A binder for this site on an archaeal DUF2283 domain-containing protein has to handle two kinds of chemistry at once. Tyrosines and methionines offer greasy surface to cover, while nearby acidic side chains resist burial without a polar partner.

Target sequence: MTEDDGDGVTARYYEAGGERVLTFERDGRTAALAQNSEGYAMVTVRPDPDGDELERYYGFDMALDHAAERLGVHVADLPVPDEAADMGM

Our starting point, a helical minibinder of 91 residues: SERERRRRDVERIREGIEEVLRLFEELVESGAADDAEVENIEEAIEDLIDIFARMAAVRSAADYRRFKRLAESAFYAIWLLRQIIERLLNQ

Co-folded model of the target and the binder:
């Protein structure tokens, strides 16, 4: 409920094509975090799940900060699903 | 000052990358890691060097949030790569 209308940020998590993908959306703006499942992979930040890379980071917290900045919210306002809580290296 | 802190971070990260490269060369020469492990570590080092280049290119004091993210990412990667390589060398 609040994830859809509360703070205005919703999140979706899925795994596909060898990637873990976490997308946030607010007011039609999106930011997606993606990480390859193999190796010592960085977390990439994209404008949307299929978009071109904006930046890549070692560390989930840095990628979350970038997404929060892009959406104009605080990192604490990002609703990180339990399935994604261990993303990053 | 903030400028001195940034310069210090850049220098520390550069030194960390040099140490990772030294350890990686030792790992390759030792034969302790298989080809897949070596390839994964090499890719991670290339990514780390790219992060450092982007971090060092941040010229504006007002863009400190981006600088901090890149610097923290680089520090984390250096720590992680050292742990991985040192563990493989001591197996």
């Amino acid at each position: 409920m609040t994830e859809d209308d509360g703070d205005g940020v919703t999140a979706r998590y899925y795994e596909a094509g060898g990637e873990r993908v976490l997308t946030f959306e607010r007011d039609g703006r999106t930011a997606a975090l993606a990480q390859n499942s193999e190796g010592y992979a960085m977390v990439t930040v994209r404008p949307d799940p299929d978009g071109d890379e904006l930046e890549r980071y070692y560390g989930f917290d840095m990628a979350l900060d970038h997404a929060a900045e892009r959406l104009g919210v605080h990192v604490a306002d990002l609703p990180v699903p339990d399935e994604a809580a261990d993303m990053g290296m | 000052s903030e400028r001195e802190r940034r310069r210090r971070d850049v220098e520390r990260i550069r030194e960390g990358i040099e140490e990772v490269l030294r350890l990686f060369e030792e790992l390759v020469e030792s034969g302790a890691a298989d080809d897949a492990e070596v390839e994964n570590i090499e890719e991670a080092i290339e990514d780390l060097i790219d992060i450092f280049a982007r971090m060092a290119a941040v010229r504006s004091a007002a863009d400190y949030r981006r600088f901090k993210r890149l610097a923290e990412s680089a520090f984390y990667a250096i720590w992680l790569l050292r742990q991985i390589i040192e563990r493989l060398l001591n197996q």

Every structure and binding outcome here comes from computation, with nothing measured. Each candidate mutates the current lead, initially the starting design, and mutations always refer to the binder.

## Candidate 1

D47G/R54K/R69K/E72I is predicted to be very harmful. No reliable pose emerges, so only the old contacts offer clues. Binder D47 pairs with target R56, and binder R54 with target E55. Binder R69 forms salt bridges to target D65 and E69 and a hydrogen bond to Y57, a network that lysine may struggle to span.

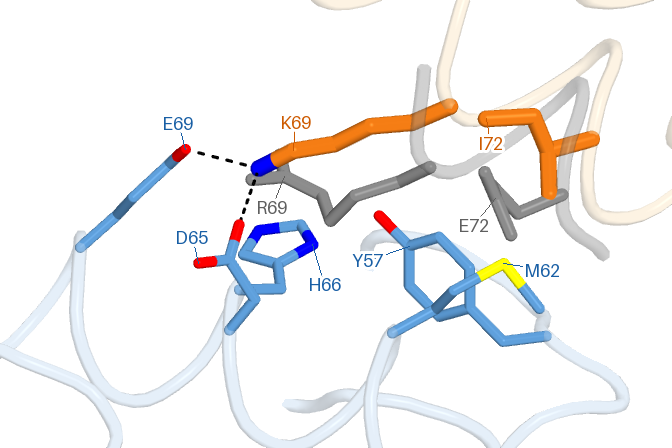
R69K and E72I near target Y57, M62, D65 and E69, with old side chains gray, new ones orange and target residues blue. Here and below, any dashes link polar atoms that lie close in one sampled model; the discussion ignores those that don't recur across predictions.

## Candidate 2

With R66K/S73A, predicted affinity falls sharply, and the binder cannot be placed with confidence. Lysine keeps the charge that binder R66 offers target E55, but changes its geometry. Alanine lacks the hydroxyl that binder S73 probably uses to hydrogen bond to the backbone of target Y58. Either change could matter.

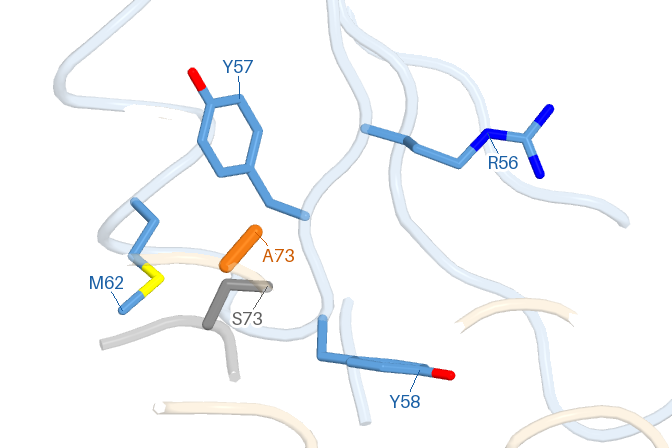
S73A beside target Y57, Y58 and M62.

## Candidate 3

N40D/R69K/S73M/Y76F makes the modelled interaction much weaker, leaving no trustworthy pose. Binder R69 and S73 both normally grip the target's Y57–Y58 stretch, and methionine puts bulk where a small polar group sat. The other mutations alter the binder's contacts with target Y40 and M89, so the cause stays open.

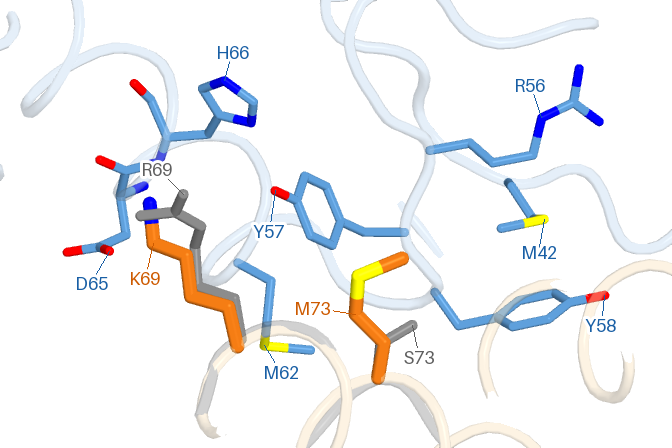
R69K and S73M overlaid on the lead's pose, near target Y57, Y58 and D65.

## Candidate 4

The predicted effect of I41S/L48F/R54E/R69T is strongly negative. The docking is uncertain, but charge suggests a reason: R54E puts an acid opposite target E55, and R69T removes a positive partner for target D65 and E69. Binder I41 and L48 only graze the target in the lead.

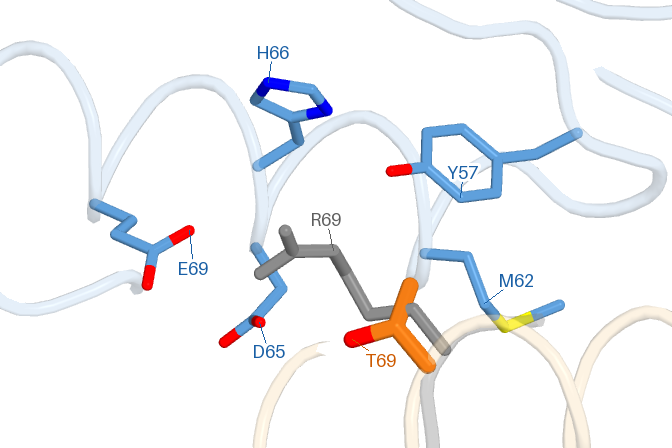
R69T overlaid on the lead's pose, facing target Y57, D65 and E69.

## Candidate 5

R7E/A36E/I51L/E86R is expected to reduce affinity greatly, and it yields no dependable complex. Of these binder residues, only I51 has steady contacts, against target M42 and Y58. Swapping it for leucine is conservative, so the contacts do not explain a loss this large.

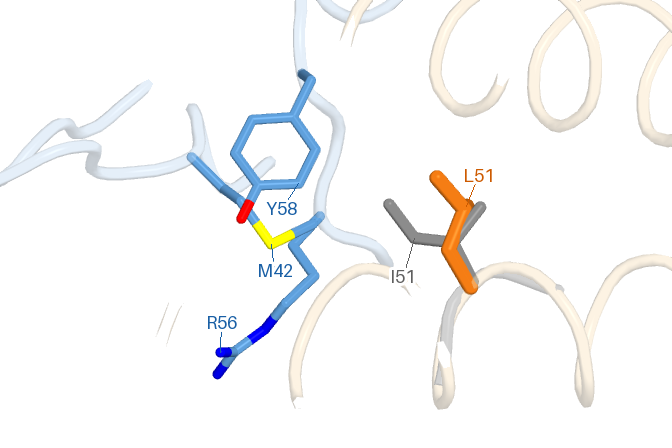
I51L overlaid on the lead's pose, near target M42 and Y58.

## Candidate 6

Predicted affinity drops steeply with R7E/L70F/Y76R/L80E. Binder R76 gains a salt bridge to target D61, but gives up the tyrosine's packing on Y58 and M89 and its hydrogen bond to the M89 backbone. Binder E80 sets a charge against greasy M89, while F70 keeps the leucine's partners and position 7 stays clear. The new ion pair seems a poor trade for hydrophobic cover.

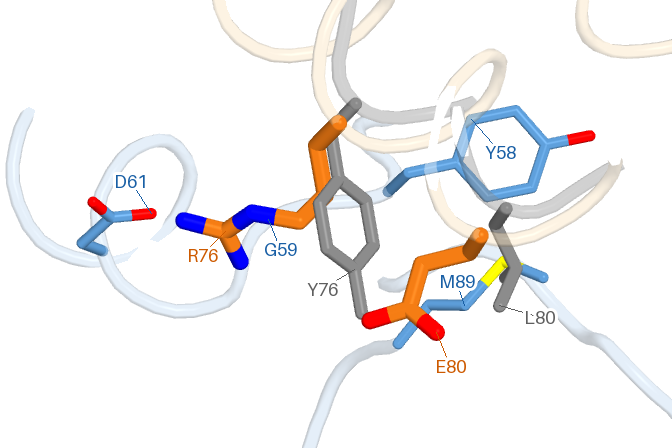
Y76R and L80E among target Y58, D61 and M89.

## Candidate 7

I51L/E72D/Y76F/I84L is predicted to be helpful, and it becomes the current lead. Binder F76 lets go of target M89 and lies against Y58, G59 and M62, where a nonpolar ring may fit well. Binder L51 keeps target M42 but leaves Y58, D72 stays on M62, and L84 stays on Y40. The gain comes despite losing binder D47's salt bridge to target R56, and no single mutation can claim it.

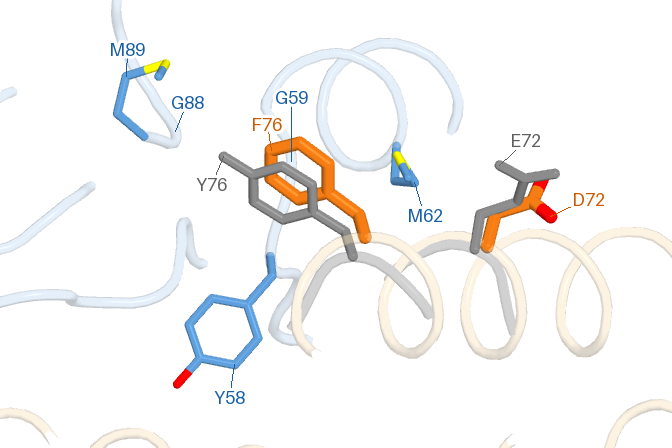
Y76F and E72D near target Y58, G59, M62 and M89.

## Candidate 8

For I41E/L70F/A77Q/L84Y, the modelled interaction gets far weaker, with no convincing pose. Glutamine and phenylalanine may crowd the spots where binder A77 meets target Y58 and binder L70 meets E55 and Y57. The other mutations bring charge and bulk near target Y40.

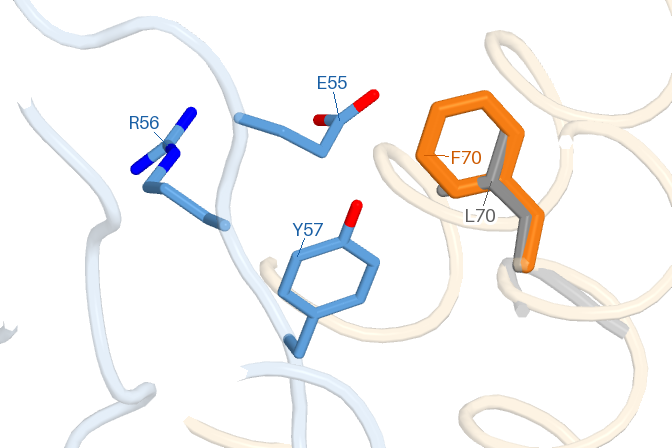
L70F overlaid on the lead's pose, by target E55, R56 and Y57.

## Candidate 9

N40R/A77G is expected to enhance affinity, and both mutations carry forward into a new lead. Binder R40 rests on target Y40 as the asparagine did, and arginine's flat, charged tip generally suits aromatic rings. Binder G77 only brushes target Y58, which now packs against binder L48 instead of D47. That aspartate regains its salt bridge to target R56. Removing a methyl group may let the helices settle differently, though neither mutation is tested alone.

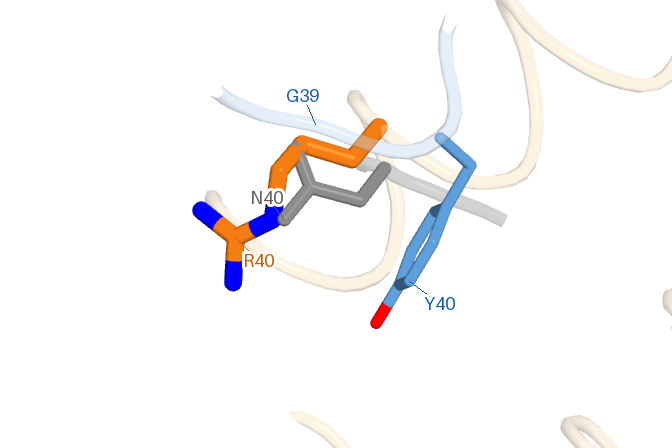
N40R next to target G39 and Y40.

## Candidate 10

L48V/D50Y/R65N/F76S has a large negative predicted effect. Binder S76 hardly reaches target Y58 and M62, plausibly leaving a gap where the ring sat. Binder N65 loses the salt bridge to target D65. Although binder V48 still meets target Y58 and Y50 adds packing on target R56, these evidently do not compensate.

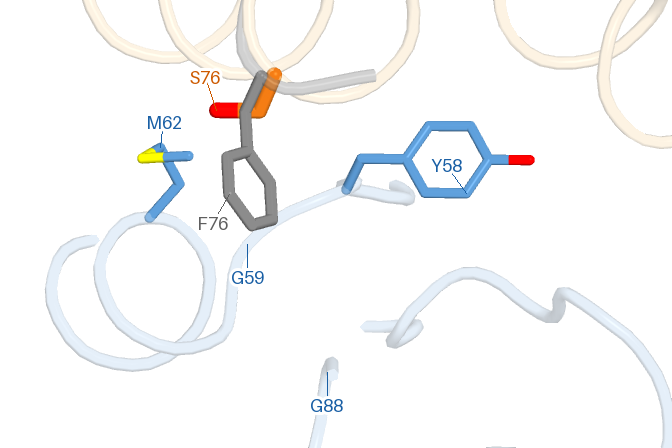
F76S near target Y58, G59 and M62.

## Candidate 11

The modelled interaction gets weaker with L48Y/R65Y/F76Y/L80Y. Binder Y48 and Y76 both pack on target Y58, and Y80 reaches target Y40 as well as M89. However, binder Y65 has no steady partner, and binder R69 loses its hydrogen bond to target Y57. More aromatic surface does not guarantee a better fit.

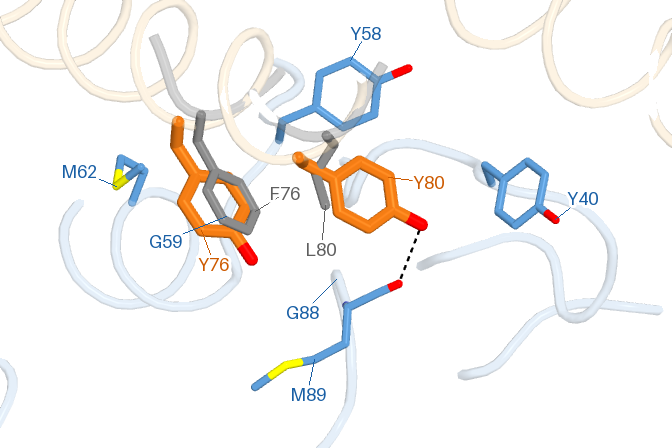
F76Y and L80Y among target Y40, Y58, M62 and M89.

## Candidate 12

I41E/D50Q/R66H/L80I is predicted to be highly harmful. Binder H66, shorter than arginine and mostly neutral, loses the salt bridge to target E55, and binder E41 retreats from target Y40. Both are plausible costs. Binder I80 adds a contact with target Y58, L51 shifts from M42 to Y58, and position 50 remains unengaged.

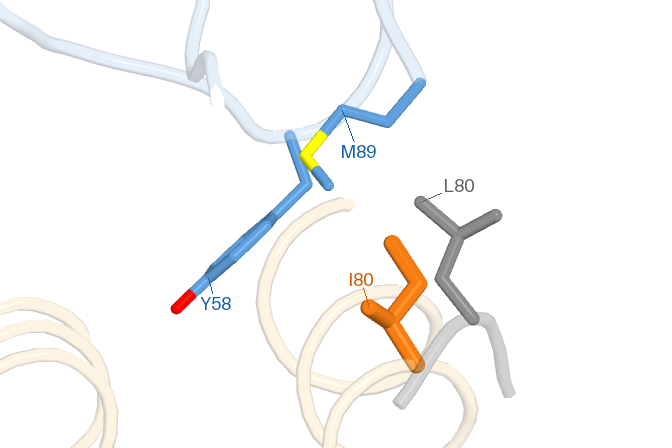
L80I beside target Y58 and M89.

## Candidate 13

R40L/I41G/R66K/R69N greatly decreases predicted affinity, and its placement is unresolved. It disturbs two regions together: binder R40 and I41 cover target Y40, while binder R66 and R69 serve the target's acids. Asparagine has neither the reach nor the charge of the arginine it replaces.

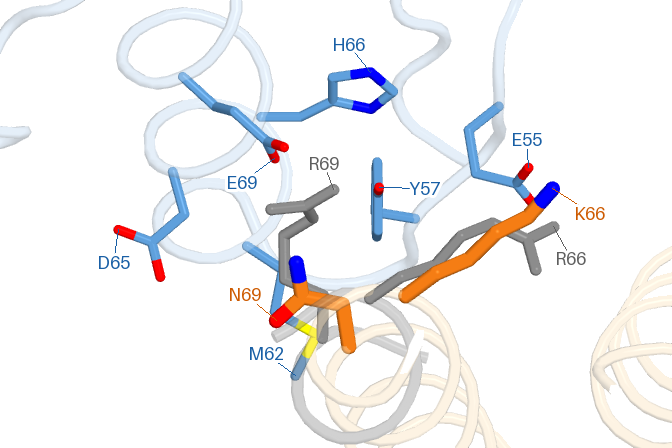
R69N and R66K near target E55, Y57, D65 and E69.

## Candidate 14

R65M/L84M is predicted to be harmless but no real improvement, so the lead stands. Binder M84 still covers target Y40, while M65 gives up target D65 and E69. Binder D47's salt bridge and R69's hydrogen bond to target Y57 also vanish. These links appear dispensable here, so losing binder R65 may not be what hurt candidates 10 and 11.

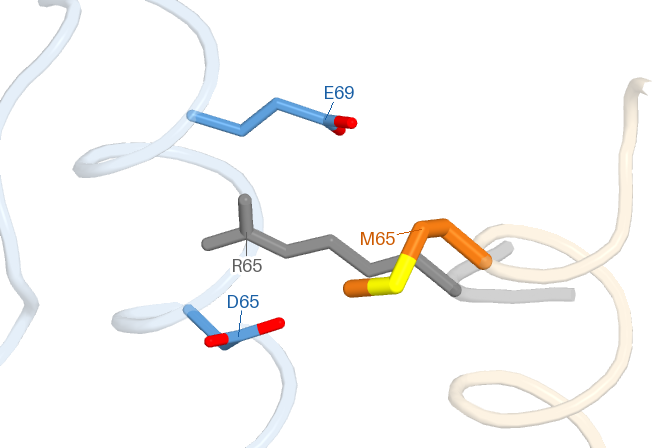
R65M near target D65 and E69.

## Candidate 15

A44M/R54G/R69K/D72W should reduce affinity severely, according to the prediction, and no credible pose is found. Binder A44 sits close enough for a backbone hydrogen bond with target Y58, so methionine may not fit. Tryptophan could likewise crowd target M62. Binder R54 and R69 are also replaced, as in several earlier large losses.

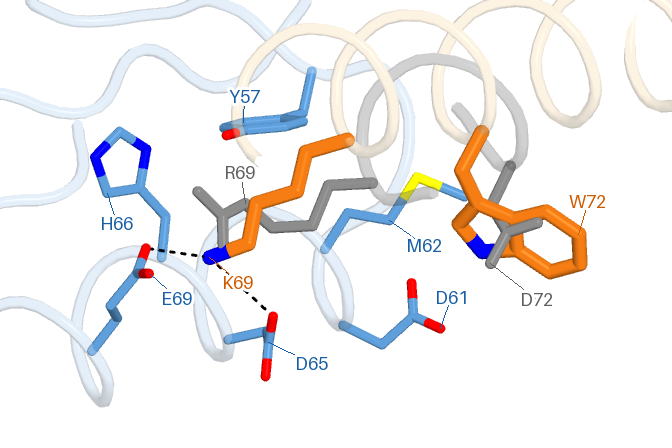
R69K and D72W near target Y57, M62, D65 and E69.

## Candidate 16

With E37F/R40V/D47Y/R54H, the predicted effect is heavily negative and the binding mode unclear. Phenylalanine cannot make binder E37's hydrogen bond to target Y40, and valine offers that ring less surface than binder R40. The remaining mutations remove the charges paired with target R56 and E55.

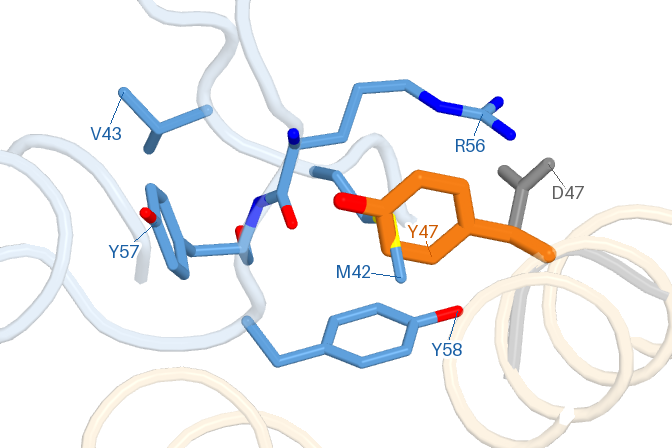
D47Y overlaid on the lead's pose, near target M42, R56 and Y58.

## Candidate 17

Predicted affinity increases with E42W/E46Q, which takes over as the current lead. Neither binder position touches the target steadily, before or after, so contacts do not explain the gain. Shedding negative charge might help against an acidic target, but that is conjecture.

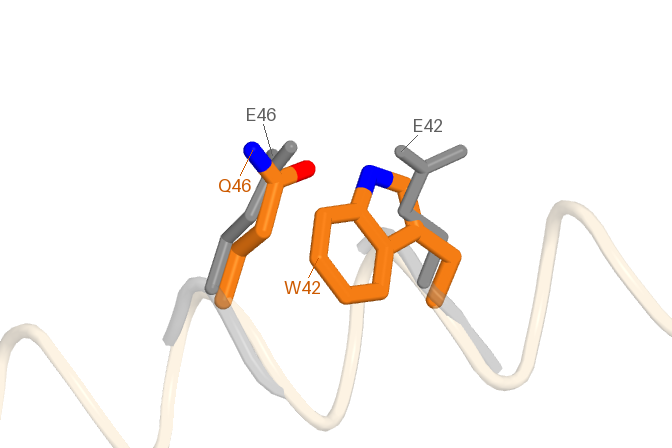
E42W and E46Q, with no target residue close enough to draw.

## What the target wants

Candidate 17 is the best design overall, with a confidently modelled interface and far stronger predicted binding than the start. It carries N40R/E42W/E46Q/I51L/E72D/Y76F/A77G/I84L.

Final sequence: SERERRRRDVERIREGIEEVLRLFEELVESGAADDAEVERIWEAIQDLIDLFARMAAVRSAADYRRFKRLADSAFFGIWLLRQLIERLLNQ

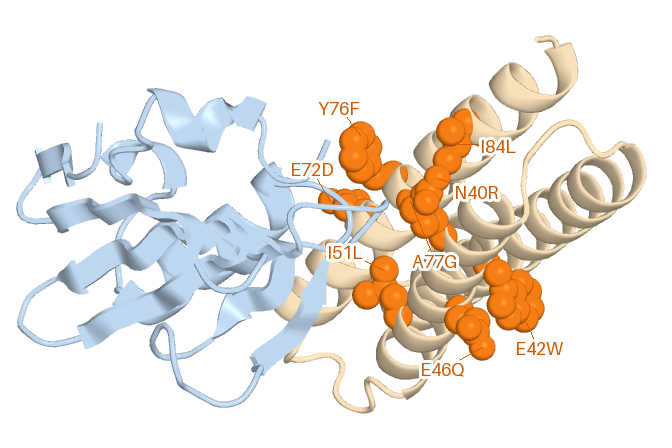
The final complex, with the target pale blue, the binder pale orange and side chains that differ from the start as orange spheres.

The predictions favor arginines at binder positions 54 and 66 facing target E55, and at 69 facing target D65 and E69. Every candidate that replaces one of these fares much worse, even with lysine, though always alongside other mutations. Binder R65 seems more negotiable.

Around target Y58, they favor an aromatic ring at binder position 76, with phenylalanine in the best design, and small residues at 44, 73 and 77, including a serine at 73 that can hydrogen bond to the target backbone. Target Y40 is well served by binder E37, R40, I41 and either leucine or methionine at 84. Binder L51 covers target M42, next to D47's pairing with target R56.

The changes to avoid, judging from these mostly combined mutations, are acids at binder positions 41, 54 or 80, bulk at 44, 73 or 77, and loss of the ring at 76.